Scientist: The target is urease subunit beta from Corynebacterium: MSSGFNAYITQPGEIVMNEGRATVTVSVANTGDRAIQVGSHYHFFEANAALEFDREAAYGRHLAIPSGLAIRFEPGDTREVELVDFGGARVLYGFSNLVDGPLDDEEIREQAMRRLEDFLKNSNSEDNVAQQRITPHEE

The starting nanobody, numbered sequentially, is: QVQLVESGGGLVRTGGSLRLSCAASGSISSNNAFKWYRQAPGLQREWIATIFSTGKVFYASSVEGRFTGSRENEETVYLYLNNLEPEDTAVYYCEVIVFSRNASYWGQGTQVTVSS

Predicted structure:
């Protein structure tokens, strides 16, 4: 790479050609007692903690299935899935909040791996439905 | 590179019991699942049970209530076969899925023969 770097002015086709191509196959097991469904564009690294798979390999990837579809993992189910890199700007927010930033930033990735450890230890504390409880009060 | 060895098979009378063992050679990652299968001559291999790293066990309906899976440690699991019938006669196989390596390994099987 030259030290006299010019701002890379990308052609739209060039950006598209370099993104979303890497794939990996992982074995996934549902170790829980209820079915888990994962949509096509969910960040697989952050999927429900009851799913067991190579989480490091899933970093920055989603299911390689048609947009809008999903895979359902039944309790005790073990199956192989294909994952593909996220394209575009590769900045993720939300999901299980393990990343919340640029996927390719080394510090963000290291933080995500640390958060993953806590996430896997405290899986049942992430009940999204719990936030729907409303304490009685009047404004 | 990971070798599984099943043991504990043999000849037993109807109504009898056996304990099968499956052990991996050497150390494997704790993030694994052991699966038990069986295959009678001329039939397809039948899944029987899955034993997760947590010790939780899932069973095929054909053996639920009669067979019990358990985990000793990261490298060793058991399958307890109770109230055996002649139709349980098969070669019993063990598979381990090592999630961190995205790999699975098979044993060579142990013969279980149930006489009337």

All structures and changes in binding here are predictions, not measurements.

What does the binder edit N102S, in CDR3, do?

Colleague: It is predicted to stabilize the complex and becomes the baseline. Serine loses one of asparagine's hydrogen bonds to target S27, but still bonds to the T25 and S27 backbone and rests against V26. Elsewhere, binder K35 and F52 gain contact with target T78, and binder K56 bonds to the target's T31 backbone. The shorter side chain may let the nanobody settle better.

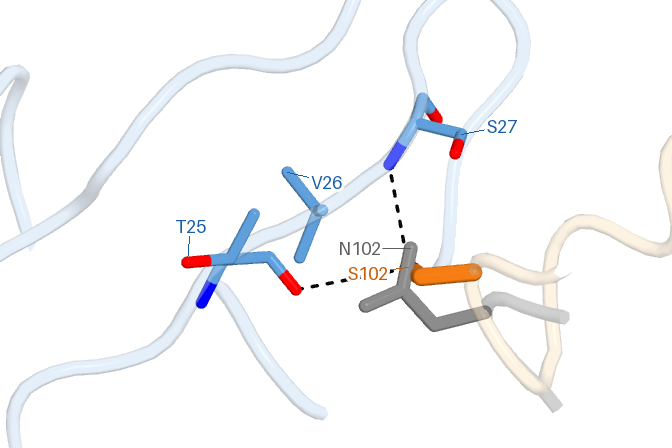
N102S beside target T25, V26 and S27, with the old side chain gray, the new one orange and target residues blue. Each close-up shows one of several predicted models, with close polar atoms joined by dashes; the discussion ignores those that don't recur across predictions.

Scientist: What about K35Y+I97Y+F99Y, across CDR1 and CDR3?

Colleague: That candidate is far less likely to bind, by the model. In the baseline, binder K35 and I97 meet target T78, while binder F99 lies against target S27, V28, A29 and E52. The tyrosines may crowd this surface, but no reliable pose shows which is responsible.

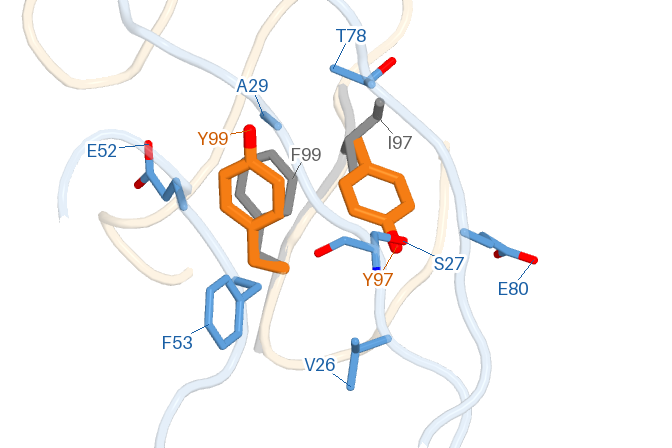
F99Y and I97Y overlaid on the earlier pose, near target S27, A29, E52 and T78.

Scientist: And T54N+V98I?

Colleague: Predicted stability is about unchanged, so the baseline stays. Neither original residue touches the target steadily. Afterward, N54 in CDR2 only grazes target T31, and I98 in CDR3 still has no lasting contact.

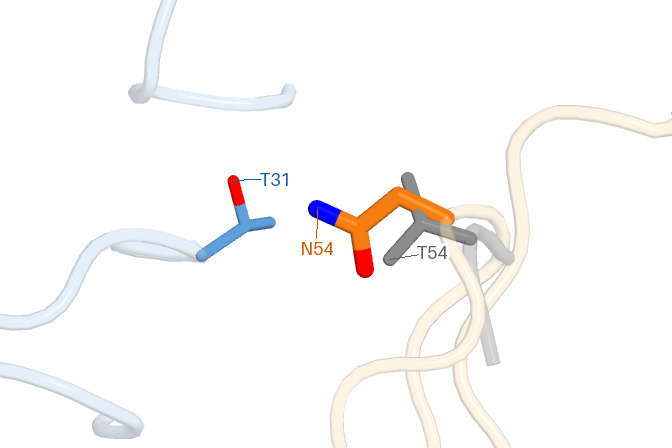
T54N beside target T31.

Scientist: How does N31S+R101G+S102N fare?

Colleague: By the model, it is far more likely to bind, and all three edits carry forward. In CDR1, S31 hydrogen-bonds to target E52, which asparagine only leaned against. In CDR3, the G101 backbone bonds to target D54, where arginine had no steady partner, and N102 restores its extra bond to target S27. The new bonds to acidic residues plausibly help, though this candidate cannot separate the contributions.

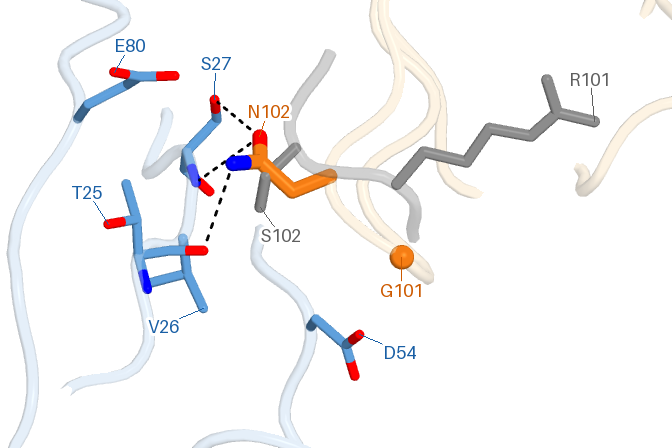
S102N and R101G with target T25, V26, S27 and D54.

Scientist: What happens with S53D+S100Y?

Colleague: The pair is predicted to destabilize the complex and is dropped. In CDR3, Y100 rests against target D54, which serine only brushed. But in CDR2, the S53 hydrogen bond to target E52 gives way to two neighboring negative charges. That repulsion probably outweighs the added packing.

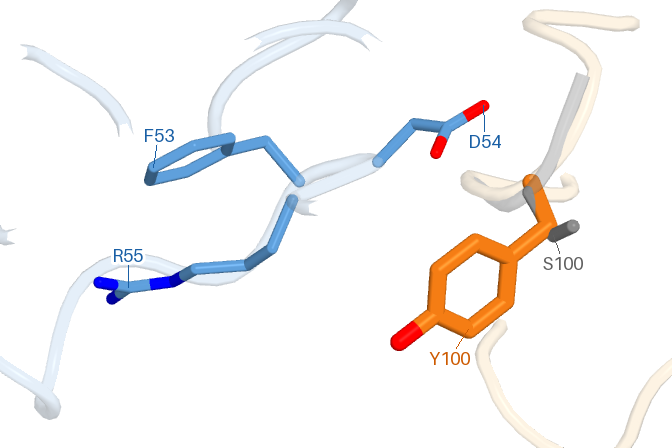
S100Y near target F53, D54 and R55.

Scientist: And the aromatic swaps F58W+F99Y?

Colleague: The model makes this candidate much less likely to bind and cannot place it reliably. Baseline F58, in CDR2, covers target P75 and G76, and F99 meets target S27, A29, E52 and F53. A larger ring or an added hydroxyl may fit poorly.

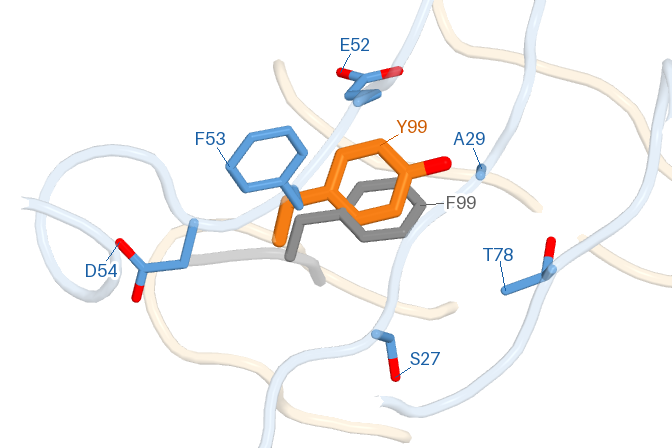
F99Y overlaid on the earlier pose, with target S27, A29, E52 and F53.

Scientist: What about S31K+F52I+F58L?

Colleague: Strong destabilization is predicted, with no dependable pose. The edits remove the serine bonded to target E52 and both CDR2 rings, which cover target A29, T31, P75 and G76. Branched side chains may not replace those flat faces, though lysine could also be responsible.

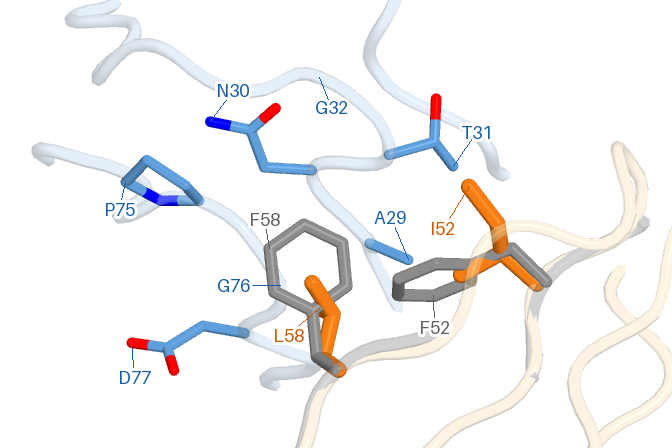
F52I and F58L overlaid on the earlier pose, near target A29, T31, P75 and G76.

Scientist: What does K56V do in CDR2?

Colleague: It is about as likely to bind, by the model, and is not kept. Lysine only skims target T31, G32 and D33 in this baseline, and valine skims T31, so little seems to be at stake.

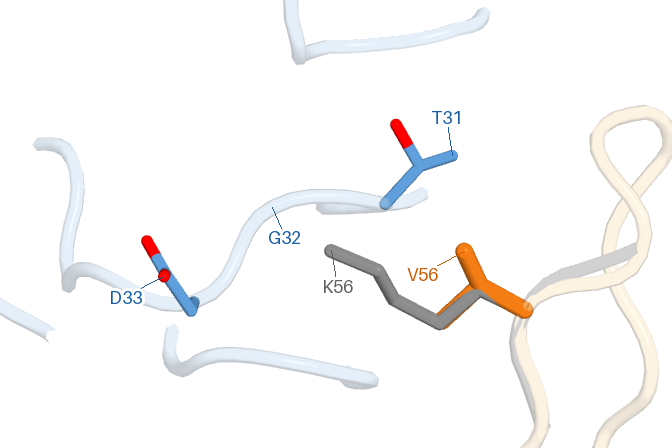
K56V beside target T31, G32 and D33.

Scientist: And S31M+K56D?

Colleague: These edits are predicted to destabilize the complex greatly. Methionine cannot reproduce serine's hydrogen bond to target E52, and aspartate could bring a negative charge near target D33. Without a trustworthy pose, both explanations remain guesses.

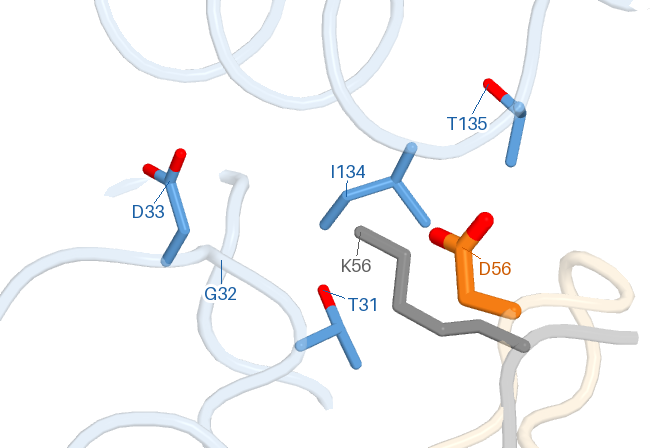
K56D near target T31, G32 and D33.

Scientist: How does V98I+N102S compare?

Colleague: It is more likely to bind, by the model, and becomes the baseline. Binder position 98 still has no steady target contact. S102 sits against target V26 and S27, keeping only the hydrogen bond to the S27 backbone. The earlier N102S result points toward serine, but the contacts do not explain the gain, and I98 may contribute.

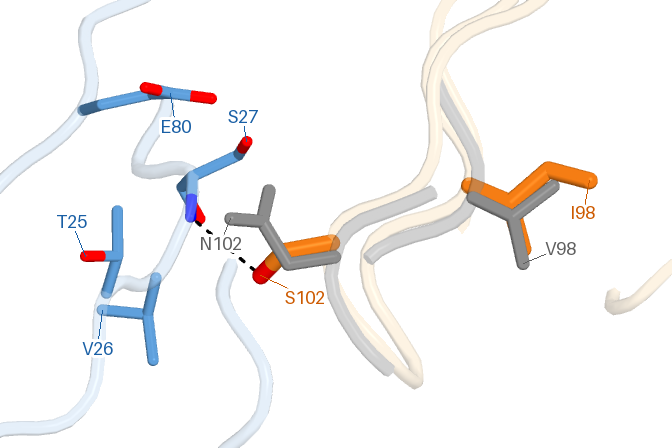
N102S and V98I with target T25, V26, S27 and E80.

Scientist: What about S102V?

Colleague: The prediction is a large destabilization. Valine touches target T25 and V26, but the hydrogen bond to the S27 backbone disappears. Serine and asparagine both make that bond, suggesting this strand needs a polar partner.

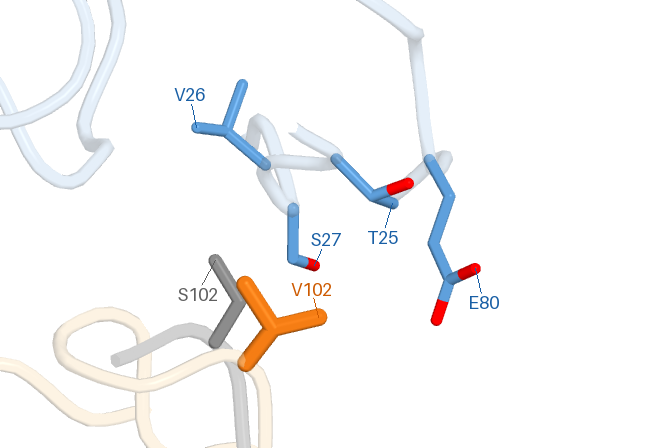
S102V beside target T25, V26 and S27.

Scientist: And F99V?

Colleague: This edit alone leaves the nanobody far less likely to bind, by the model, and no convincing pose emerges. Phenylalanine spans target S27 and A29 on the strand and E52 and F53 on a loop. Valine is presumably too small to bridge them.

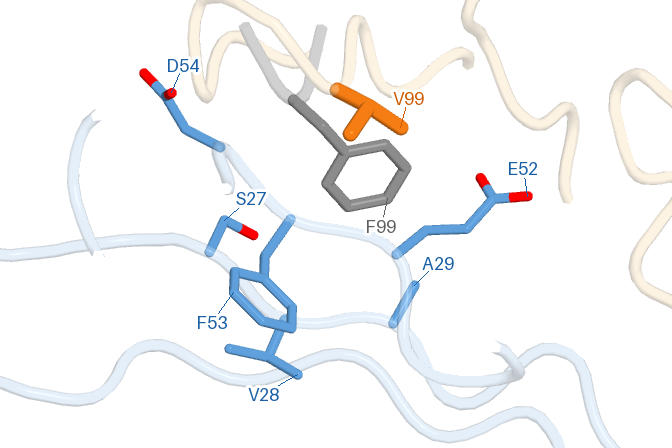
F99V with target S27, A29, E52 and F53.

Scientist: What comes of F52Q+F58Y?

Colleague: It is predicted to destabilize the complex sharply. Y58 still covers target P75 and G76. Q52 keeps target T31 and bonds to the N30 backbone, but gives up the ring's contacts with A29, G76 and T78. The binder shifts, and its I97 and S102 lose their packing against target T78 and S27, respectively. Losing the ring may be the cause, though neither edit is isolated.

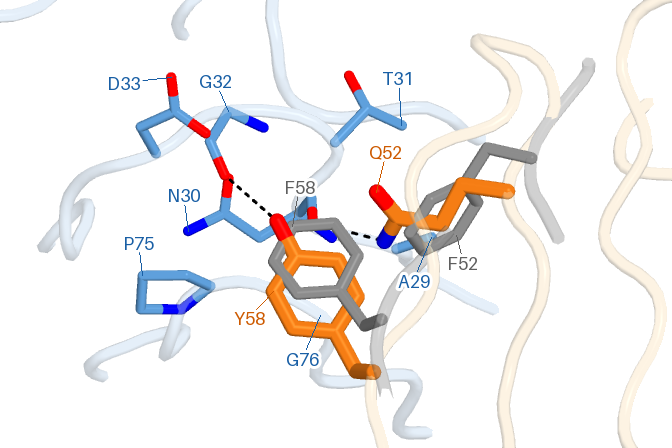
F58Y and F52Q near target A29, N30, T31, P75 and G76.

Scientist: And F52Y by itself?

Colleague: By the model, it is much less likely to bind. Tyrosine retains contact with target A29, T31 and G76 and adds hydrogen bonds to the N30, G76 and D77 backbone. However, it loses target T78, and binder S102 no longer nestles against target S27. Accommodating the hydroxyl may cost more in fit than its bonds repay.

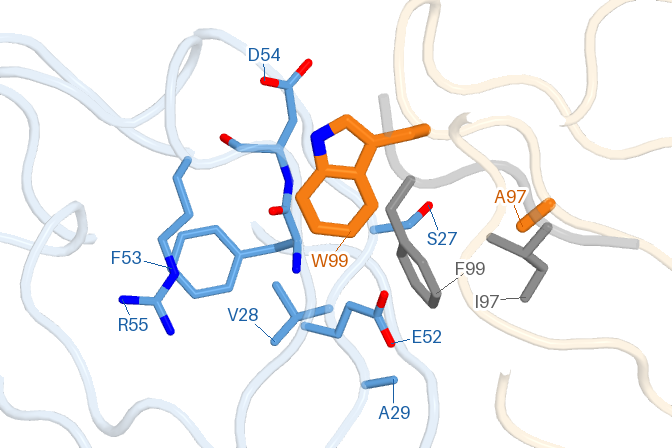
F99W and I97A overlaid on the earlier pose, near target S27, A29, E52 and F53.

Scientist: Ahead of F52Y in the order of candidates comes S53K+I97A+F99W, from the same baseline. How does it fare?

Colleague: It is predicted to destabilize the complex severely and has no reliable pose. It removes the serine bonded to target E52, shortens the side chain against target T78 and enlarges the binder's ring at 99. Any of these could be responsible.

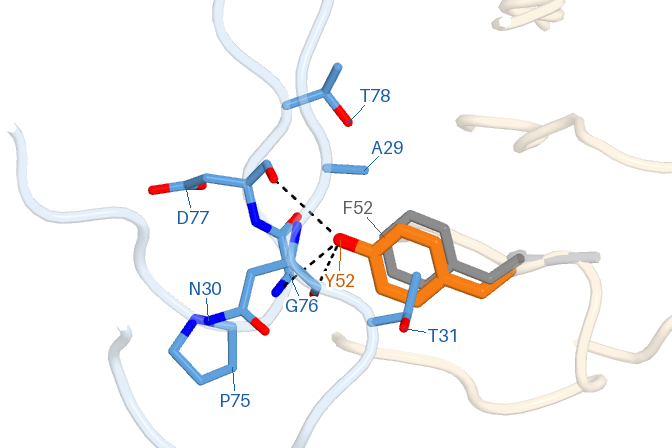
F52Y with target A29, N30, T31, G76, D77 and T78.

Scientist: What about S53K+K56Y?

Colleague: That candidate is far less likely to bind, by the model. In this baseline, binder S53 bonds to target E52, and binder K56 forms a salt bridge with target D33. The pose moves, and neither replacement holds a steady contact. An opposite charge near E52 apparently does not ensure pairing.

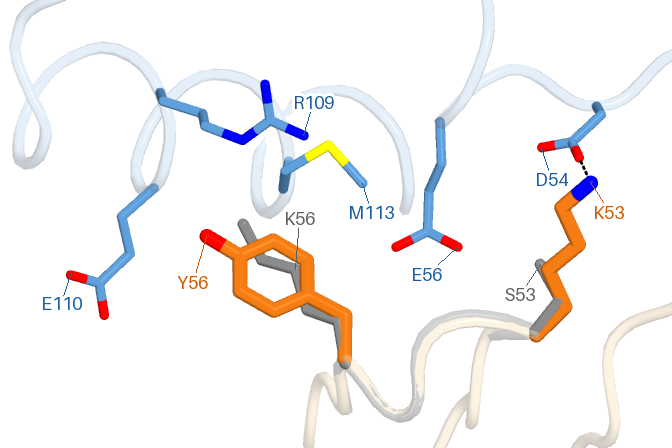
K56Y and S53K, with the old binder overlaid on the new pose, near target D54, E56, R109, E110 and M113.

Scientist: And N32L+K35R, in CDR1?

Colleague: Heavy destabilization is predicted, so the baseline stays. Binder N32 grazes target E52, and binder K35 hydrogen-bonds to target T78. Nonpolar leucine or bulkier arginine may suit these polar partners poorly, but the pose is too uncertain to tell.

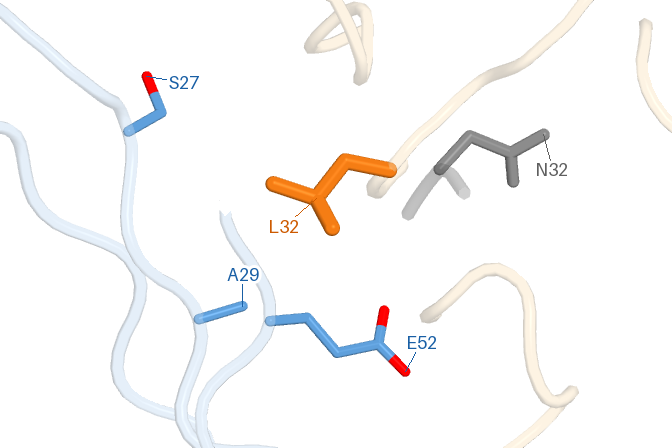
N32L near target S27, A29 and E52.

Scientist: Which design is best overall?

Colleague: The one carrying N31S+V98I+R101G+N102S, which is far more likely to bind than the start, by the model, and has a confidently predicted interface: QVQLVESGGGLVRTGGSLRLSCAASGSISSSNAFKWYRQAPGLQREWIATIFSTGKVFYASSVEGRFTGSRENEETVYLYLNNLEPEDTAVYYCEVIIFSGSASYWGQGTQVTVSS

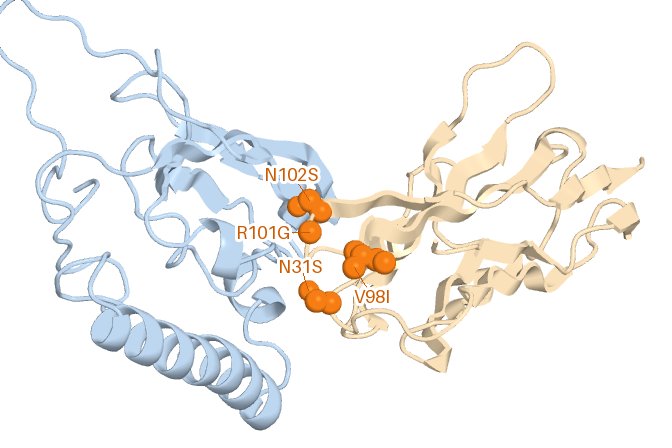
The final complex, with the target pale blue, the binder pale orange and side chains that differ from the start as orange spheres.

Scientist: What does this target want from a binder?

Colleague: The predictions favor phenylalanine at binder 52, over target A29, T31, G76 and T78, and at binder 99, bridging target S27 and A29 to E52 and F53. Binder F58 against target P75 and G76, and I97 against target T78, extend that packing, though their evidence comes from combined edits.

Around this core, they favor small hydrogen-bonding residues: serines at 31 and 53 for target E52, glycine at 101 offering its backbone to target D54, and serine at 102 for the target's S27 backbone. Binder K35 and K56 reach target T78 and D33, although valine serves about equally well at 56 in an earlier baseline.

They argue against resizing the rings or making them polar, putting a nonpolar residue like valine at 102 and, more tentatively, placing acids near target E52 or D33. Extra hydrogen bonds seem to help only when the surrounding fit survives.